# Mutating a minibinder against a DUF86 protein

The target is a DUF86 domain-containing protein from Bacillota.

Target sequence: MIIDDIIVNKIQVIERCLKRIDEEYEQNPKNLLNYTKQDSIILNLQRAIEAAIDIAIHLCAVFKFGVPQSSREAFDLLEEKNIVSKELAKRLKAMVGFRNIVVHDYQAINLEILKNIIEKNLSDFLEFKDAVLNFLQKRS

Starting minibinder: MIPEGERLLRILQRRNGGYPRLARILQRFLDEAKGLDPDDPAYKRLIDEIVDIIYFWEYFERQEAQ

Here is the predicted structure of the unmutated complex.
């Protein structure tokens, strides 16, 4: 299967965002008290989930899985097609919620939740990348 | 999903000082959605926003509260 430039570009966006978050956080929760670092981390989380949504919507269009009516539904369609697991879809849908809250008021996010996302949930984006690439490889 | 949103709103309002901004966002969406005809395209968008907040809360806050 010919590798899609859109998928490759969005995966690169995800990887750059995760690297930037790691650079700003430096495995030190006190960096979340620095407003410049906090802003950078939140922006890069927002960009990472937006890139993942774009990948999901693109796959739905290319492979004709359906037209998702929301960002959450794009991940539901990928789960239905066994591209992502039920648990991974659940975690990514929660990240859609994070993104939508941040768009309205990023100060609505509790810092302890943000810390837990950075420490426990960045790997969800890498699992998504691997799931997408595995799907595309199997179809080639 | 309006009933589920109302339940979450009560939870957010009972937590001492922790979630007033999130409660304000959710309250606004609920109030706006209740004022619309369900056939209005804006209604579906507001319901989607409410559902997004519920998914965020149930996964990430349940994780922290334990």
């Amino acid at each position: 299967m010919i590798i899609d430039d859109i998928i490759v570009n969005k995966i690169q966006v995800i990887e750059r965002c995760l690297k930037r978050i790691d650079e700003e956080y430096e495995q030190n929760p006190k960096n979340l008290l620095n407003y410049t670092k906090q802003d950078s981390i939140i922006l890069n989380l927002q960009r990472a989930i937006e890139a993942a949504i774009d990948i999901a919507i693109h796959l739905c269009a290319v492979f004709k899985f359906g037209v998702p009516q929301s960002s959450r539904e794009a991940f539901d369609l990928l789960e239905e097609k066994n591209i992502v697991s039920k648990e991974l879809a659940k975690r990514l849908k929660a990240m859609v919620g994070f993104r939508n809250i941040v768009v309205h008021d990023y100060q609505a996010i509790n810092l302890e939740i943000l810390k837990n996302i950075i420490e426990k949930n960045l790997s969800d984006f890498l699992e998504f990348k691997d799931a997408v690439l595995n799907f595309l490889q199997k179809r080639s | 999903m309006i009933p589920e949103g109302e339940r979450l709103l009560r939870i957010l309002q009972r937590r001492n000082g922790g979630y007033p901004r999130l409660a304000r966002i959710l309250q606004r969406f609920l109030d706006e959605a209740k004022g619309l005809d369900p056939d209005d395209p804006a209604y579906k968008r507001l319901i989607d926003e409410i559902v997004d907040i519920i998914y965020f809360w149930e996964y990430f806050e349940r994780q922290e509260a334990q």

All structures here are predictions, and the binding outcomes are computed from them, not measured.

## The binder's third helix

According to the prediction, the E49N+E61V variant binds the target better than the starting design. Both positions lie on the binder's helix 3, where the original glutamates only graze the target. N49 now hydrogen bonds to the target's N100, and V61 rests against its I113. A neutral amide plausibly suits the asparagine, and a hydrophobic side chain the isoleucine, though neither mutation can be credited alone. Elsewhere, the binder's F60 trades target I113 for N121, and its R28 loses a hydrogen bond to target H104. This variant becomes the reference, the design on which new variants are built and against which they are judged.

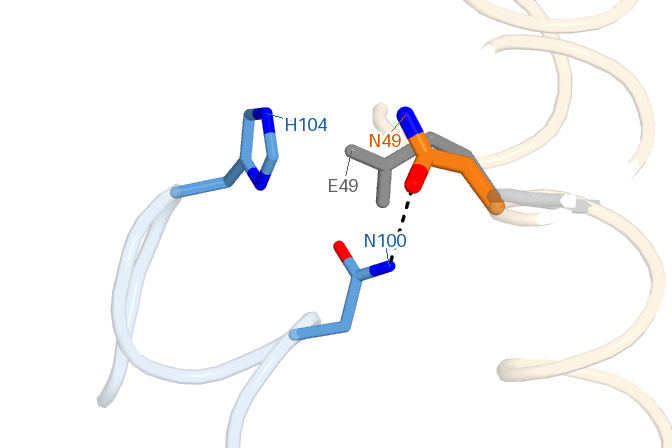
E49N beside target N100 and H104, with the old side chain in gray, the new one in orange and target residues in blue. In every panel, a dashed line is a polar contact in that particular model; only those that persist from model to model count as bonds in the text.

Y59V appears beneficial to binding in the model. The tyrosine, also on helix 3, lies against the target's R91 and A94. Valine keeps both contacts and adds target K90. Nearby, the binder's D52 reaches target G97, and its Y55 gains a hydrogen bond to target K93, so the smaller side chain may let the helix settle more closely. Y59V joins the reference.

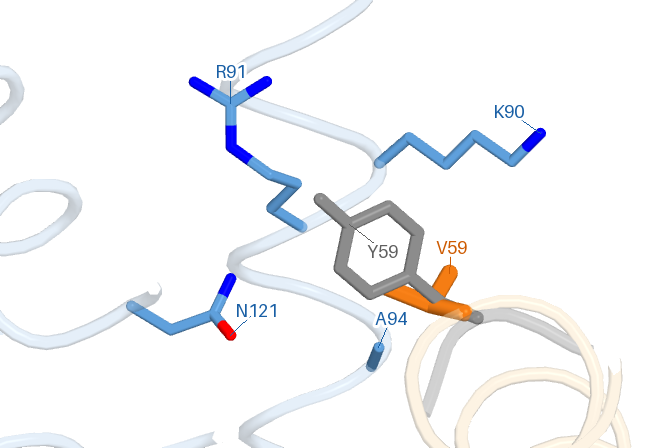
Y59V with target K90, R91, A94 and N121.

For R21Q+Y55W+E64T, the predicted outcome is a loss of affinity. On the binder's helix 2, Q21 still touches target Q107 and A108, but lacks the arginine's salt bridge to D105 and hydrogen bond to Q107. W55 adds contact with target K90 while giving up the hydrogen bond to K93. T64 hardly reaches target N116, whereas the glutamate hydrogen bonds to it and pairs with target K120. Losing these polar interactions is a likely cause, although the cost cannot be divided among the mutations. The reference stays as it is.

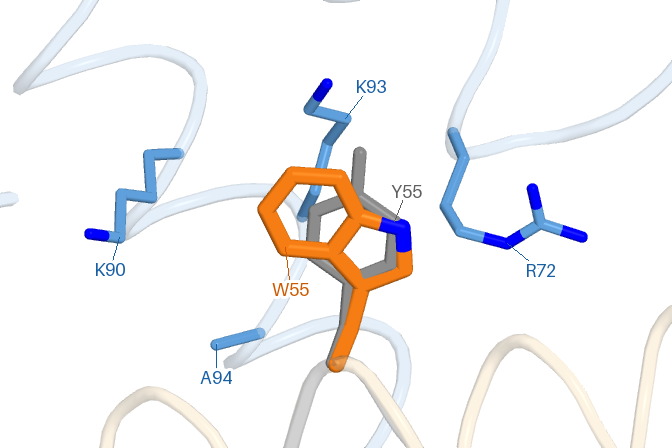
Y55W with target R72, K90, K93 and A94.

The F56A variant is predicted to bind far worse than the reference. From helix 3, the phenylalanine reaches into a hydrophobic patch formed by the target's G97, F98, I101, I109 and I113. Alanine touches only G97. Since glycine has no side chain, the target has room here for a ring, and a methyl group probably leaves that space unfilled. The binder also loses R21's salt bridge to target D105 and N49's hydrogen bond to target N100. F56 stays.

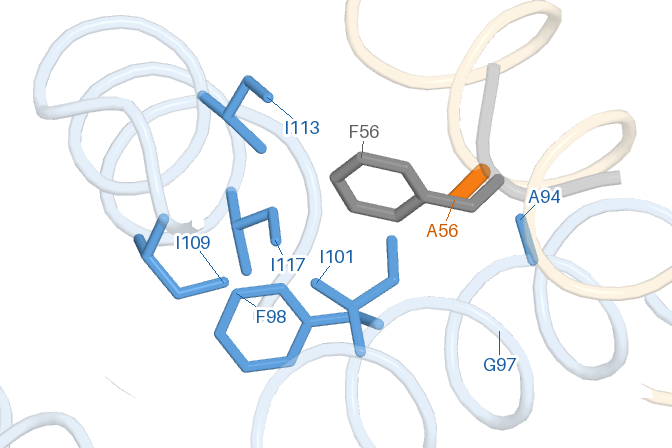
F56A among target residues including G97, F98, I101, I109 and I113.

## Around the target's R72

In the model, D48F+I53L appears detrimental to binding. The binder's D48, on helix 3, forms a salt bridge with target R72. Phenylalanine keeps a backbone hydrogen bond to R72 and leans on target Q69 and S70, but cannot pair with the charge. L53 touches target I101 just as the isoleucine does, while the binder's D52 loses contact with target G97. A large nonpolar ring may be a poor match for this polar stretch, though leucine's different shape could also matter. Neither mutation is kept.

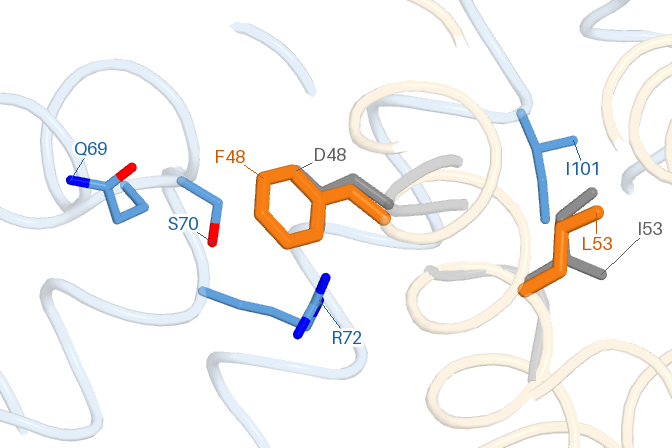
D48F+I53L with target Q69, S70, R72 and I101.

For V51A+Y55D+E64L, the prediction is a gain of affinity. A51 keeps the valine's contact with target R72. D55 gives up the tyrosine's hydrogen bond to target K93 and forms salt bridges with both R72 and K90, placing a negative charge amid basic side chains. Near the end of helix 3, L64 exchanges the glutamate's polar bonds for packing against target E112, I113 and N116.

The neighbors adjust too. The binder's D48 swaps its bonds to target R72 for a hydrogen bond to S70, its K44 pairs with target E73, and its I25 reaches target I101. The charge match at D55 is an appealing explanation for the gain, but no variant isolates it. All three mutations enter the reference.

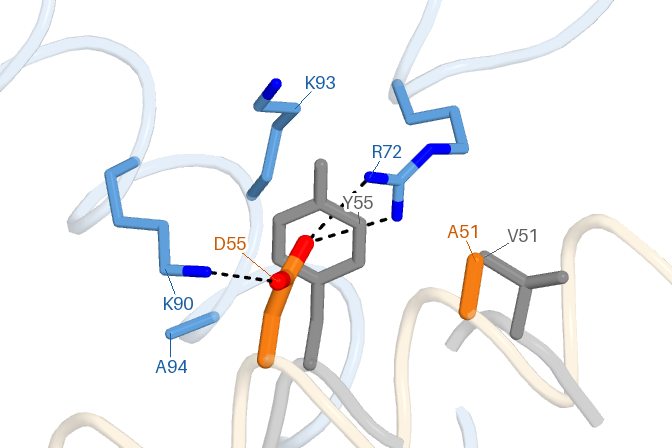
V51A+Y55D with target R72, K90, K93 and A94.

According to the prediction, G18K+D48N binds about as well as the reference. G18, in a binder loop, has no stable contact with the target, while lysine there forms a salt bridge to target E112. N48 removes a negative charge close to target E73 but loses the hydrogen bond to S70. Other contacts lapse as well, including binder K44 with target E73 and binder N49 with target N100. The changes may cancel, or each may matter little. The reference is unchanged.

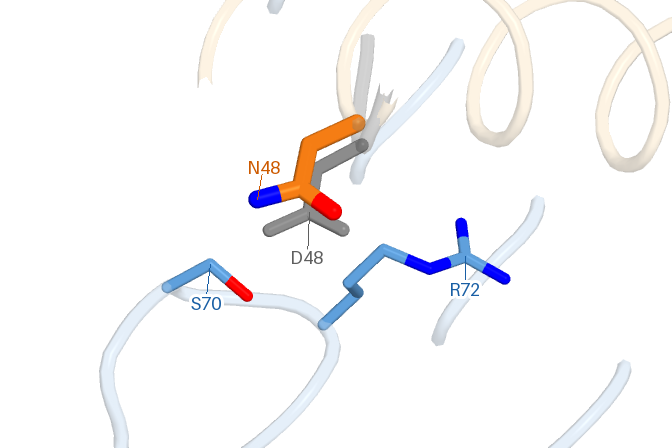
D48N with target S70 and R72.

## The surface around the target's I101

I25L+G35A+F56A appears detrimental to predicted binding. On the binder's helix 2, L25 keeps contact with target H104 but exchanges I101 for D105, and position 35 makes no lasting contact as either residue. A56 again retains only target G97. The missing ring is the likeliest cause, given its earlier result, and new contacts such as a hydrogen bond from binder Y19 to target E112 do not make up the difference. The variant is set aside.

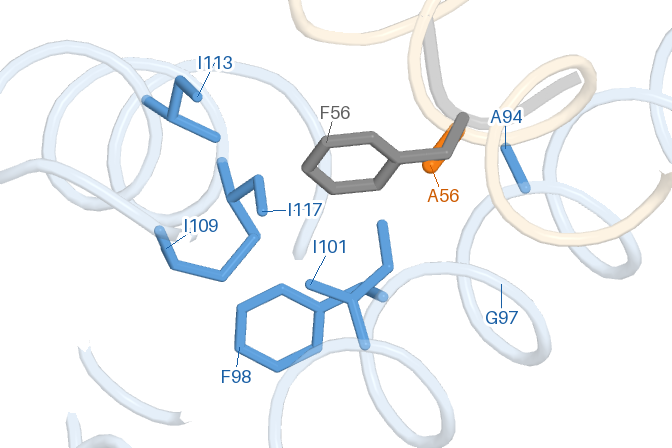
F56A with nearby target residues, including G97, F98, I101 and I113.

For G18K+I25L+F56A, the computed outcome is a loss of affinity. The binder's K18 and Y19 both gain polar bonds to target E112, while L25 touches only target H104, and A56 only target G97. The binder's K44 and D48 also lose their bonds to target E73 and S70. Extra polar contacts from the loop seem unable to replace the ring's hydrophobic packing, and none of these mutations is carried forward.

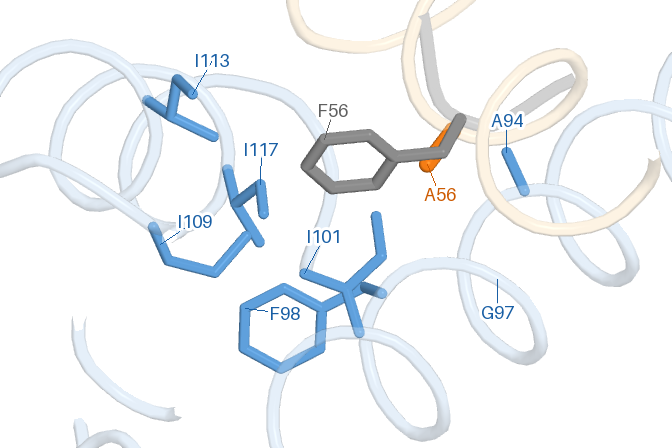
F56A facing target residues including A94, G97, I101 and I109.

The I53T variant is predicted to bind much like the reference. The isoleucine on helix 3 touches target I101, and the smaller, more polar threonine has no steady partner on the target. That contact seems dispensable, perhaps because the binder's L22, I25 and F56 still cover I101. The reference keeps I53.

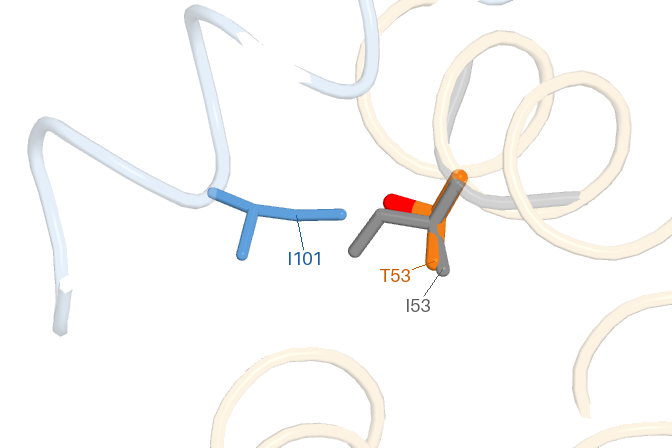
I53T beside target I101.

## The binder's loops and the first turns of helix 3

N16G+G18K+A42E appears inconsequential for binding in the model. Binder positions 16, in a loop, and 42, on helix 3, make no lasting target contact before or after mutation. K18 again pairs with target E112. An exposed salt bridge competes with water and restrains a flexible side chain, which may explain why it adds so little. These mutations are not kept.

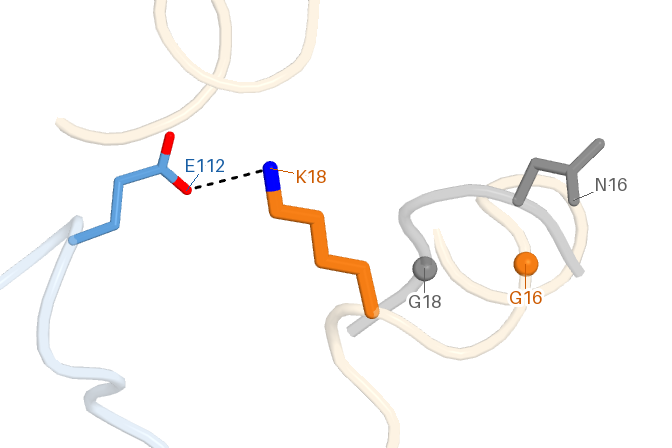
N16G+G18K with target E112.

For D39G+D48N, the predicted outcome is essentially no change in affinity. Binder loop position 39 does not engage the target in either form. N48 stays against target R72 but lets go of S70. The binder also loses the links from K44, N49 and D52 to target E73, N100 and V96, respectively, which suggests that this largely polar network tolerates rearrangement. The reference stands.

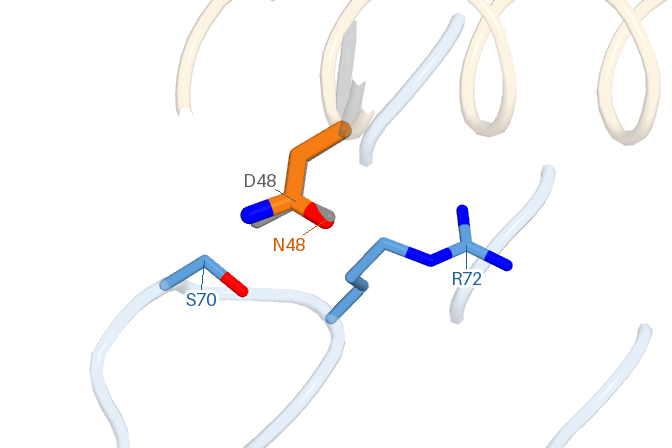
D48N next to target S70 and R72.

According to the prediction, D48N alone binds about the same as the reference. The amide removes the like-charge pairing with target E73, but the hydrogen bond to target S70 goes too, as does the salt bridge from binder K44 to E73. Relief of repulsion may offset the lost bonds. Either small polar residue seems acceptable here, and D48 stays.

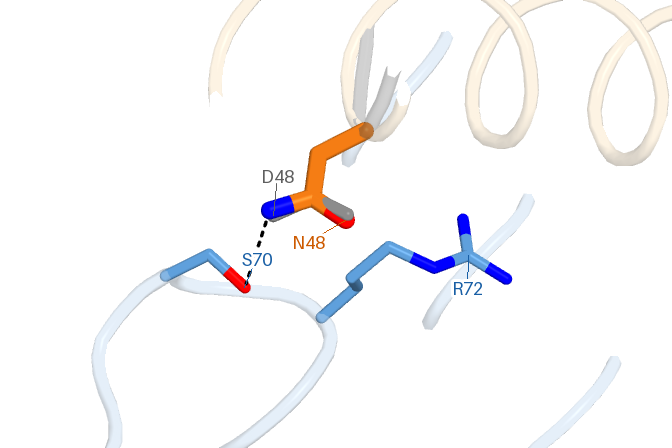
D48N shown with the target's S70 and R72.

## The target's surface from G97 to I113

F56A, now made alone in the current reference, appears highly detrimental to predicted binding. Contacts from position 56 to target F98, I101, I109 and I113 disappear, leaving G97. The binder's F60 picks up target F98, but evidently cannot stand in for the missing ring. The loss is larger than in the two variants that combine F56A with I25L. Both have a hydrogen bond from binder Y19 to target E112, though whether that cushions them is uncertain. F56 is retained.

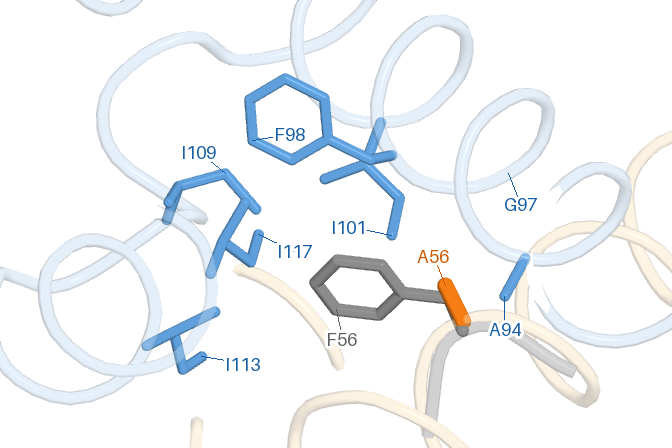
F56A amid target A94, G97, F98, I101, I109, I113 and I117.

For D48N+F56A, the prediction is a large loss of affinity. N48 only brushes target S70 and R72, A56 again reaches just target G97, and the binder's I25 slips off target I101. Because D48N alone changes little and F56A alone is so costly, the alanine probably accounts for the result. The variant is dropped.

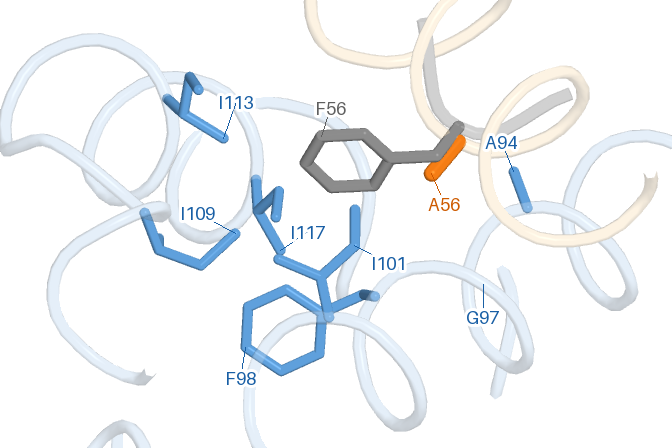
F56A with target residues including G97, F98, I109 and I113.

The L22F+F56W variant is predicted to bind far worse than the reference. F22, on the binder's helix 2, touches target I101 as the leucine does, and W56 meets the same target residues as the phenylalanine, so their own contacts do not explain the drop. Elsewhere, binder Y19 loses target I113, and binder F60 loses a backbone hydrogen bond to target N116. Two enlarged side chains may crowd the area around I101, but either could be responsible. Neither is kept.

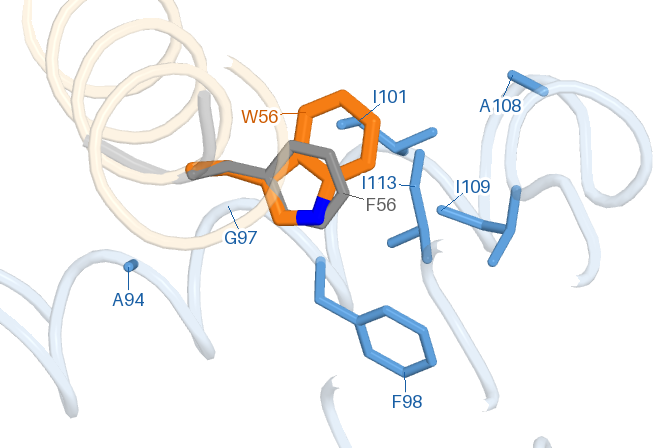
F56W among target residues including G97, F98, I101, I109 and I113.

G18K alone appears inconsequential for modelled binding. Lysine supplies the salt bridge to target E112 that glycine cannot make. The binder's R21 also gains packing against target D105, while its N49 loses the hydrogen bond to target N100. As in the earlier combinations, the added charge pair brings no evident advantage, and G18 stays.

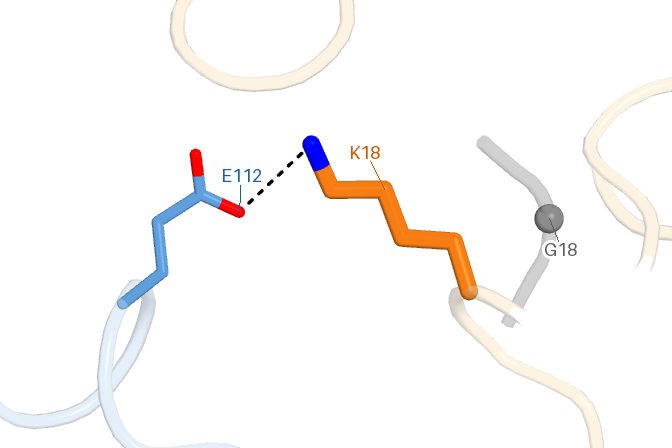
G18K beside target E112.

## The whole interface

The best design is E49N+V51A+Y55D+Y59V+E61V+E64L, with every mutation on helix 3. It is predicted to bind far better than the starting design, and its interface is modelled with confidence.

Final sequence: MIPEGERLLRILQRRNGGYPRLARILQRFLDEAKGLDPDDPAYKRLIDNIADIIDFWEVFVRQLAQ

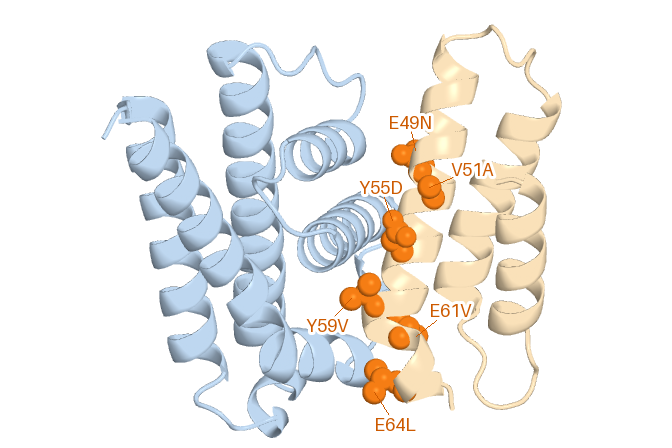
The final complex, with the target in pale blue, the binder in pale orange and side chains that differ from the start as orange spheres.

Above all, the predictions favor phenylalanine at binder position 56, lying over the target's G97 and against F98, I101, I109 and I113. Hydrophobic binder residues extend that contact: L22 and I25 on target I101, F60 on target A94, M95 and I117, and V61 and L64 on target I113. At binder position 59, facing target K90 and A94, a compact valine is favored over tyrosine.

On the polar side, the favored design answers the target's R72 and K90 with acidic D52, D55 and E58, and sets a small A51 against R72. Its N49 hydrogen bonds to target N100, and its R21 pairs with target D105. The support for N49, A51, D55, V61 and L64 comes from combinations, so their individual worth is unknown.

The predictions tolerate asparagine at binder position 48 and threonine at 53, and give no clear reward for a lysine at 18. What they disfavor most is shrinking F56 to alanine or enlarging positions 22 and 56 together. The combinations D48F+I53L and R21Q+Y55W+E64T, both of which replace charged interface residues with neutral ones, are also best avoided.